# Side-chain replacements in a nanobody against a Campylobacter repeat protein

The target is a tetratricopeptide repeat protein from Campylobacter, possibly just one domain of it. The nanobody binds, in the models, to a largely helical surface that mixes hydrophobic and acidic side chains.

Target sequence: MVKFTLVGYLLGCANLGSLYEQGLGVKKDAQKAGEIWRKACEAKDGMSCFNLGTLYYNAMLGEKDVANAKNYLQKACAYGWNDGCEAAEAIEKAVKR

Starting nanobody: QVQLVESGGGLVQAGGSLRLSCAASGRTSLIYYMGWFRQAPGKEREFVAVVKWSNGNTDYAHSVKGRFTISRDNAKNTVYLQMNSLKPEDTAVYYCAVQEIFSVYGRFGYWGQGTQVTVSS

Backbone model:
């Protein structure tokens, strides 16, 4: 049975990381969310790659890491998650300007 | 910060229609998704509809698909929800919400105060 977030949309099986990121039913734990999404991203889940990239961008796993953020957003794009393409492009435009 | 103001709620009879509006102000340059959620008394807040700001692509909760239409006006930073064929079970407070481009997917970080929709039989 696939669990979904309380905000009323379907995120699929990768949503365990979202429970930890938000602290829904468990103690909030960005590191645990990152571990879950990294494993799913290694299995080519584009949404999980995207979410992991946002954690690096927002300094949720230590200091802000734009290089890792871009890398994982590009993986999200490559795995068919178009939001990753757009977010990675936004980072590249900000860096080159 | 993004501020969101909903309008258009009210009392309507079953089978009727309403159009909700939500205007965003403040730091609007990072808006990526904008959408509607609702919460009926004693229930959890649930997803209703969303539009992707860059291209206008939409998605809907199954319970409202075919009856509700979300649309956007990027120039006014405004989203609309056209609600047709309303049923008593659509009665809820409707909230506008925004997700910014670098947020975890589906994480809406900014919310309006809500507008009441009441559908009588």
């Amino acid at each position: 049975m696939v669990k979904f977030t309380l905000v009323g949309y379907l995120l699929g099986c990768a949503n365990l990381g979202s429970l930890y990121e938000q602290g829904l039913g468990v103690k909030k734990d960005a590191q645990k969310a990152g571990e879950i999404w990294r494993k799913a991203c290694e299995a080519k889940d584009g949404m999980s790659c995207f979410n992991l990239g946002t954690l690096y961008y927002n300094a949720m796993l230590g200091e802000k890491d734009v290089a890792n953020a871009k890398n994982y957003l590009q993986k999200a794009c490559a795995y068919g998650w178009n939001d990753g393409c757009e977010a990675a492009e936004a980072i590249e435009k900000a860096v080159k300007r | 910060q993004v501020q969101l103001v909903e309008s258009g709620g009210g009392l309507v009879q079953a089978g009727g229609s309403l159009r909700l509006s939500c205007a965003a102000s403040g730091r609007t340059s990072l808006i990526y998704y904008m959408g509607w959620f609702r919460q009926a008394p004693g229930k959890e807040r649930e997803f209703v509809a969303v539009v992707k700001w860059s291209n206008g692509n939409t998605d809907y909760a199954h319970s409202v698909k075919g009856r509700f239409t979300i649309s956007r006006d990027n120039a006014k930073n405004t989203v609309y929800l056209q609600m047709n064929s309303l049923k008593p079970e659509d009665t809820a407070v409707y909230y506008c919400a925004v997700q910014e481009i670098f947020s975890v997917y589906g994480r809406f970080g900014y919310w309006g105060q809500g507008t009441q929709v009441t559908v009588s039989s």

Numbering is sequential along each chain, with no antibody scheme. Every structure and effect described here is computed rather than measured. Each mutant is built on the incumbent, the best design so far, and compared with it.

## p.Phe102Ser and p.Gly106Tyr

In CDR3, Phe102 packs against the target's Tyr57, Ala87, Ala90 and Ile91, while the Gly106 backbone hydrogen-bonds to target Tyr9. The double mutant's predicted affinity is lower than the incumbent's. It has no reliable pose, and either the lost ring or the added bulk could be responsible.

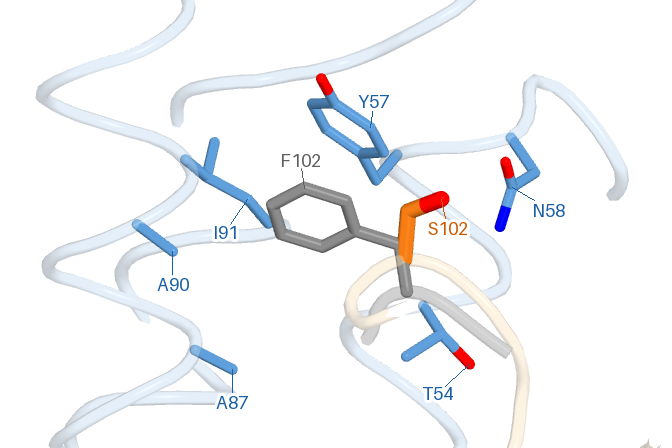
The p.Phe102Ser replacement near target Tyr57, Ala87, Ala90 and Ile91, with the old side chain gray, the new one orange and target residues blue. These views use one predicted model apiece and draw its polar contacts as dashes; some don't hold up in repeat predictions, and the text doesn't count them.

## p.Lys52Arg

Lys52 of CDR2 forms salt bridges with the target's Asp83 and Glu86. Introducing arginine lowers the predicted affinity, and the binder cannot be placed with confidence. Since the charge is unchanged, the larger, flat guanidinium group may be the difficulty.

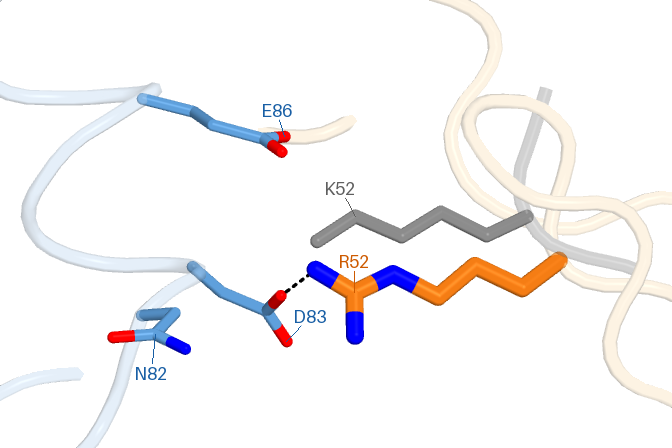
The p.Lys52Arg replacement beside target Asp83 and Glu86.

## p.Val104Leu and p.Tyr105Lys

CDR3's Val104 rests on target Glu21, Trp37 and Asn51. Its neighbor Tyr105 lies against target Met47, Phe50 and Trp81, with backbone hydrogen bonds to Tyr9 and Asn51. Together the replacements make modelled binding weaker, and the pose is uncertain. A charge beside hydrophobic residues could be costly, but leucine may contribute too.

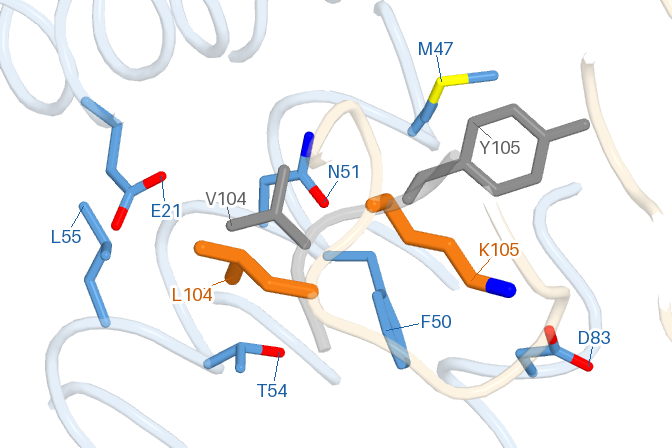
The p.Val104Leu and p.Tyr105Lys replacements near target Glu21, Met47, Phe50 and Asn51.

## p.Tyr33Asp and p.Tyr105Phe

Tyr33 of CDR1 hydrogen-bonds to target Asp83, and Tyr105 covers the target's Met47 patch. This mutant is expected to bind less tightly than the incumbent, and no convincing complex emerges. Aspartate might repel Asp83, though that cannot be separated from the loss of the hydroxyl at 105.

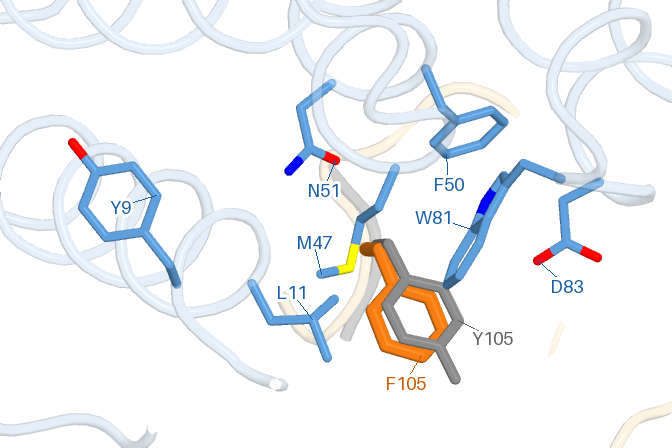
The p.Tyr105Phe replacement near target Met47, Phe50 and Trp81.

## p.Phe102Gly and p.Gly106Lys

These replacements remove the ring lying against target Tyr57 and Ile91 and add a long side chain where the binder's backbone meets target Tyr9. The predicted effect is weaker binding. With two changes and no dependable pose, the cause stays open.

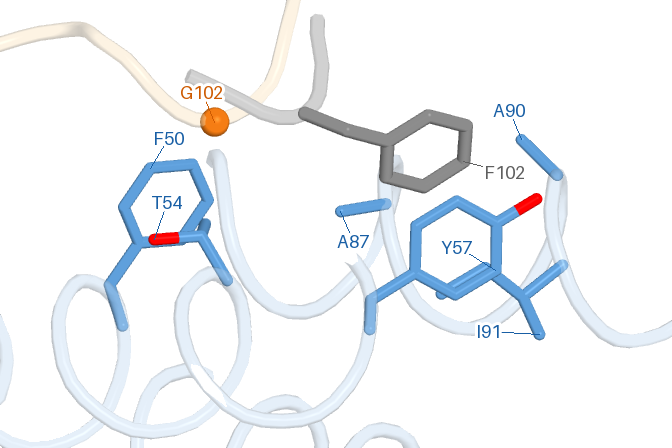
The p.Phe102Gly replacement near target Tyr57, Ala87, Ala90 and Ile91.

## p.Phe102Val

Here only Phe102 changes, in its hydrophobic seat between target Tyr57 and Ile91. The mutant's computed affinity is below the incumbent's, and its placement is unresolved. Valine is hydrophobic too, so I infer that this seat needs the ring's reach or flat face.

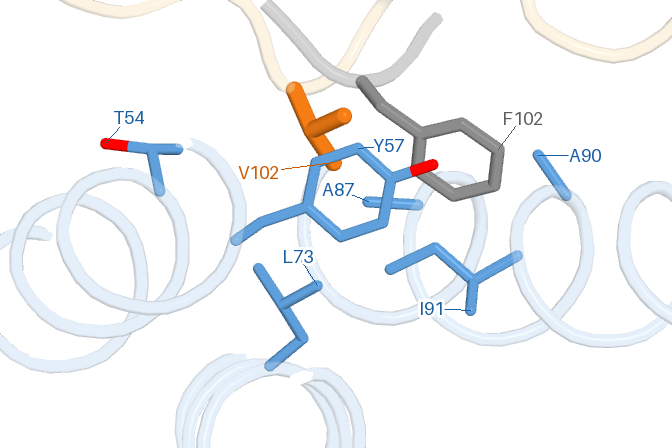
The p.Phe102Val replacement near target Tyr57, Leu73 and Ile91.

## p.Lys52Asn

A short, neutral amide replaces the lysine that pairs with target Asp83 and Glu86. This lowers the predicted affinity and leaves no trustworthy pose. Taken with arginine, it suggests that both lysine's charge and its shape matter.

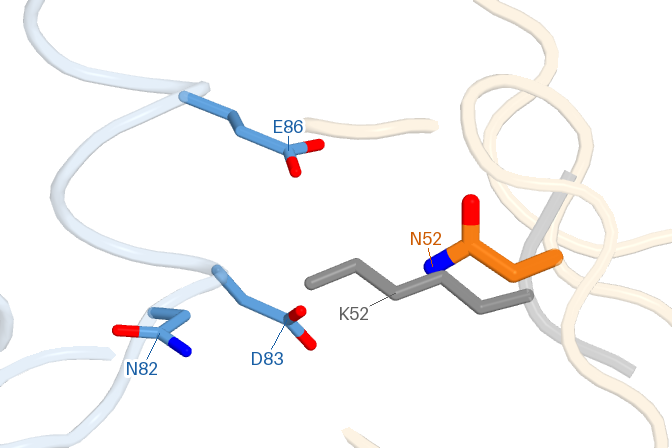
The p.Lys52Asn replacement beside target Asp83 and Glu86.

## p.Ser103Ala

Ser103 in CDR3 only grazes the target's Phe50 and Thr54. Alanine makes predicted binding stronger, and this mutant becomes the incumbent. The contacts remain just as faint and do not explain the gain, although shedding a poorly satisfied hydroxyl could help.

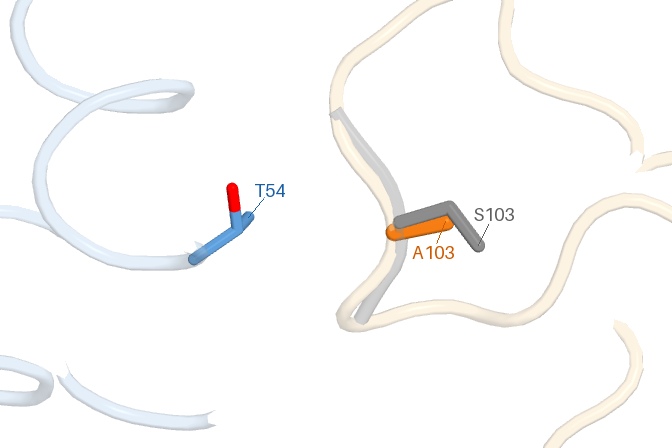
The p.Ser103Ala replacement next to target Thr54.

## p.Lys52Arg with Ala103 in place

On the new incumbent, Lys52 still bridges to target Asp83 and Glu86. The arginine mutant is predicted to bind far less tightly, again without a credible pose. The apparent preference for lysine holds in both backgrounds.

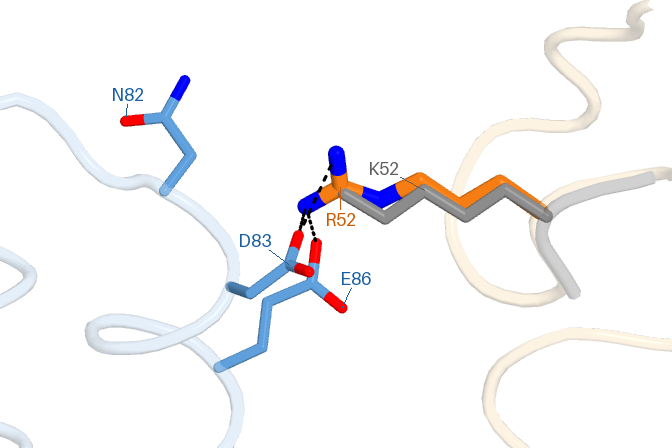
The p.Lys52Arg replacement facing target Asp83 and Glu86.

## p.Tyr105Ala

Tyr105 packs against target Met47, Phe50 and Trp81, and its backbone hydrogen-bonds to Asn51. The computed effect of alanine is stronger binding, and it is carried forward.

Ala105 keeps the backbone bond and the Met47 and Phe50 contacts, trading Trp81 for Tyr9 on the target. The binder's Phe47, Val50 and Phe108 also reach target Leu10. Perhaps the smaller residue lets the surfaces settle together more comfortably.

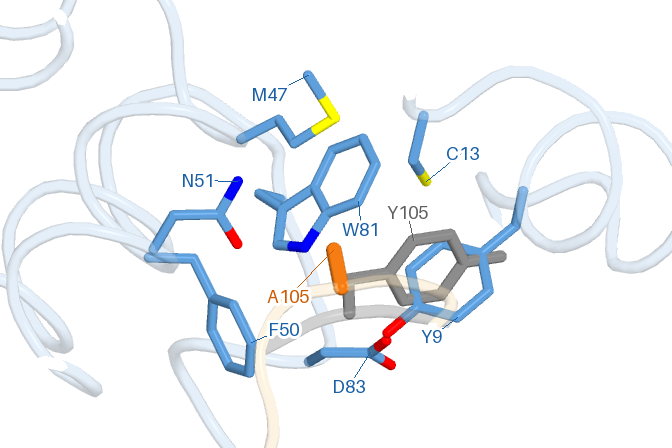
The p.Tyr105Ala replacement among target Tyr9, Met47, Phe50, Asn51 and Trp81.

## p.Tyr32Ser and p.Ser54Arg

Tyr32 of CDR1 packs against and hydrogen-bonds to target Asp83 and Glu86, and Ser54 of CDR2 also bonds to Glu86. The double mutant's predicted affinity is far higher, making it the incumbent.

Ser32 keeps a hydrogen bond to Glu86, while Arg54 lies along Glu86 and forms a salt bridge with target Glu89. The binder's Tyr33 gains packing on Asp83 and its Phe102 on Ala90, while its Val50 and Phe108 leave Leu10. Added positive charge plausibly suits this acidic helix, but neither replacement is tested alone, so the credit belongs to the pair.

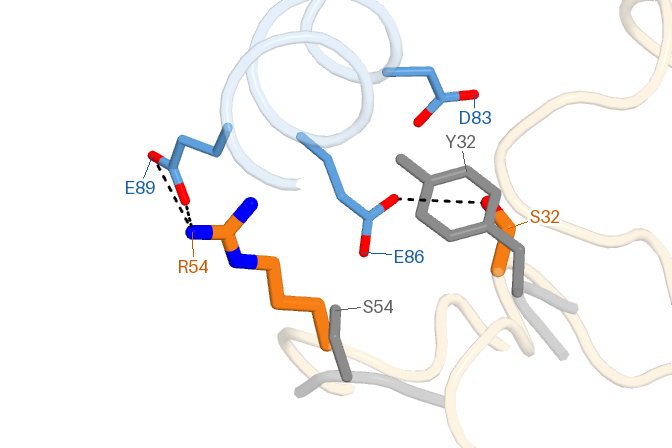
The p.Tyr32Ser and p.Ser54Arg replacements beside target Asp83, Glu86 and Glu89.

## p.Ala105Lys

Ala105 touches target Met47 and Phe50, with its backbone bonded to Asn51. Introducing lysine sharply lowers the predicted affinity. It keeps those contacts and adds packing on target Trp81 and a salt bridge to Asp83, yet the pose shifts. Partly burying a charge among hydrophobic residues may cost more than the bridge repays.

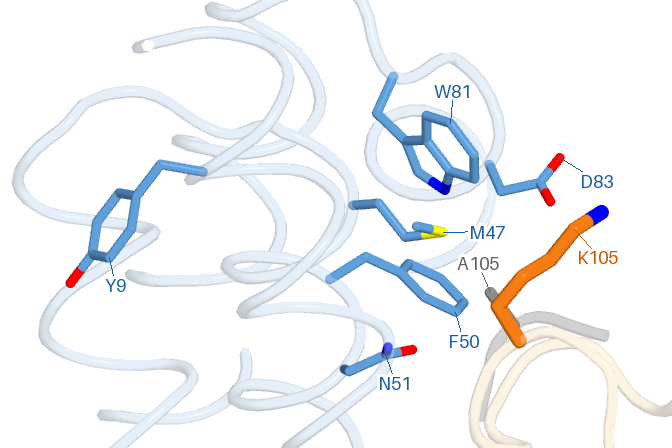
The p.Ala105Lys replacement near target Met47, Phe50, Trp81 and Asp83.

## p.Asn55Ser

Asn55 in CDR2 has no consistent contact with the target. Serine leaves modelled binding about the same, and the incumbent stays. It makes no steady contact either, as expected away from the interface. The bond from binder Ser32 to target Glu86 disappears at little apparent cost.

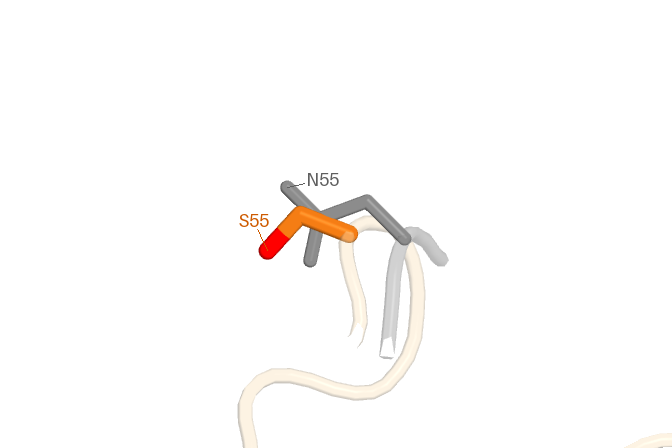
The p.Asn55Ser replacement, with no target residue near enough to draw.

## p.Phe108Ser

In the incumbent, Phe108 of CDR3 has no lasting target contact. The serine mutant is predicted to bind much less tightly.

Ser108 brushes target Tyr9 and Leu10, and the pose moves. Binder Ala105 loses Met47, Phe50 and its Asn51 bond, meeting Trp37 instead, while binder Phe37 and Val104 pick up target Leu10 and Asn58, respectively. I suspect the ring supports the conformation of CDR3.

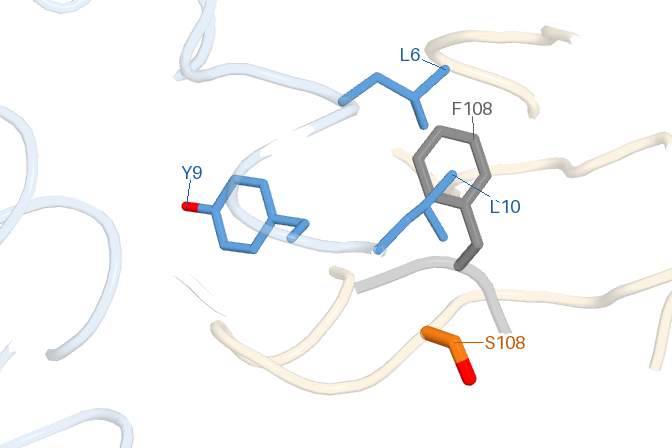
The p.Phe108Ser replacement near target Leu6, Tyr9 and Leu10.

## p.Gly106Leu

Gly106 now makes only glancing contact with target Tyr9. The expected effect of leucine is weaker binding. It packs against target Phe4 and Val7, and in the shifted pose the binder's Tyr33, Phe47 and Val50 also meet Phe4. The bulk probably disturbs the original fit, consistent with the earlier mutants carrying tyrosine or lysine here.

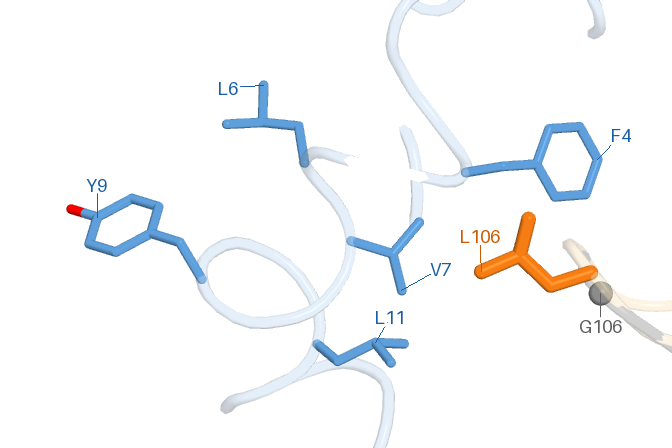
The p.Gly106Leu replacement near target Phe4, Val7 and Tyr9.

## p.Ser32Asn

The binder's Ser32 hydrogen-bonds to target Glu86. With asparagine, predicted affinity falls below the incumbent's. The hydrogen bond switches to target Asp83, and binder Val104 gains contact with Trp37. Serine may simply fit better, but the contacts offer no clear explanation.

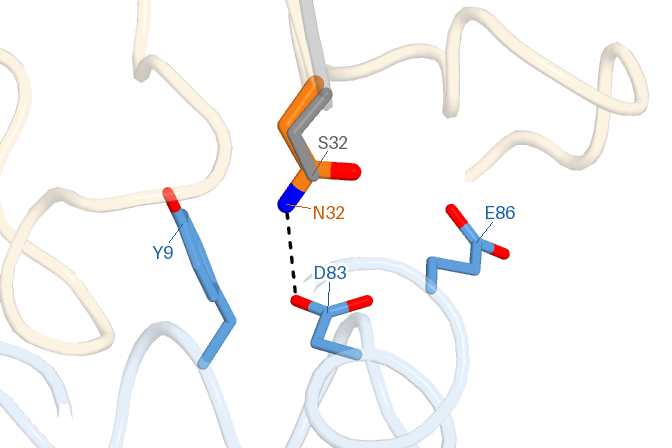
The p.Ser32Asn replacement beside target Asp83 and Glu86.

## p.Phe102Asn

Phe102 packs against target Tyr57, Leu73, Ala87, Ala90 and Ile91, with a backbone hydrogen bond to Asn58. Introducing asparagine greatly lowers the predicted affinity.

Of those contacts, only Tyr57 and the backbone bond survive. Binder Ser32 also loses Glu86, while Val50 and Phe108 regain target Leu10. As with the other smaller residues here, the likely problem is an underfilled hydrophobic pocket.

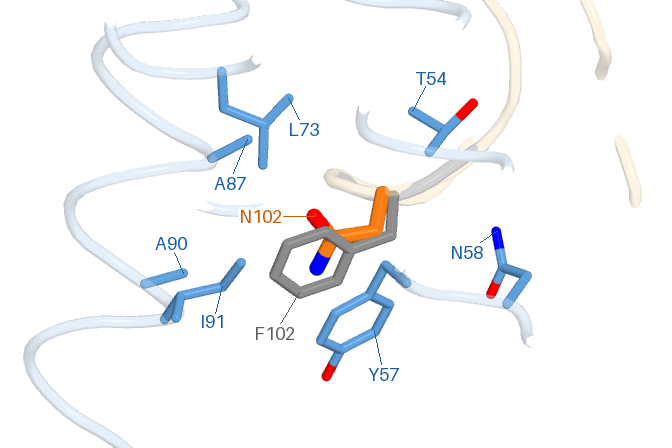
The p.Phe102Asn replacement among target Tyr57, Asn58, Leu73, Ala87, Ala90 and Ile91.

## The resulting design

The best design carries p.Tyr32Ser, p.Ser54Arg, p.Ser103Ala and p.Tyr105Ala. Its interface is modelled with confidence, and its predicted binding is far stronger than the starting nanobody's.

Final sequence: QVQLVESGGGLVQAGGSLRLSCAASGRTSLISYMGWFRQAPGKEREFVAVVKWRNGNTDYAHSVKGRFTISRDNAKNTVYLQMNSLKPEDTAVYYCAVQEIFAVAGRFGYWGQGTQVTVSS

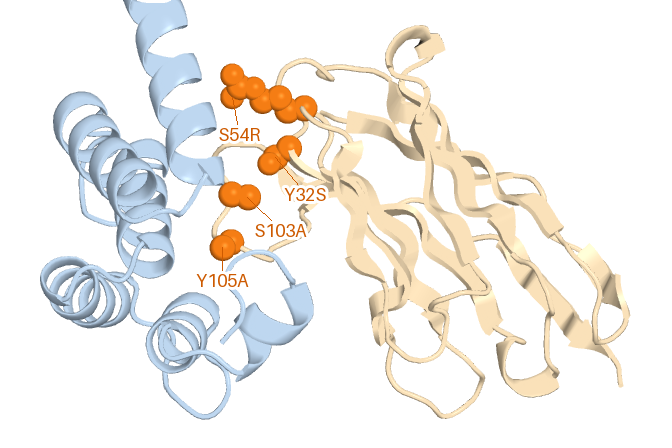
The whole final complex, with the target pale blue, the binder pale orange and side chains that differ from the start as orange spheres.

## What this target wants

The predictions favor a large hydrophobic anchor, binder Phe102, in the pocket formed by target Tyr57, Leu73, Ala87, Ala90 and Ile91. Along the acidic helix they favor Lys52 against target Asp83 and Glu86, and Ser32 together with Arg54, which reaches Glu89. Binder Tyr33 bonds to Asp83 and Arg107 pairs with Glu21, though neither is tested alone.

Elsewhere in CDR3 the models prefer small residues: alanine at 103, alanine at 105 against target Met47 and Phe50, and glycine at 106. The loop's backbone bonds to target Asn51 and Asn58 persist in the best design, and Phe108 appears to be needed as support.

The predictions argue against shrinking 102, using arginine or asparagine at 52, putting lysine at 105, adding bulk at 106 or stripping the ring from 108. New contacts that come with a displaced pose do not improve predicted binding here.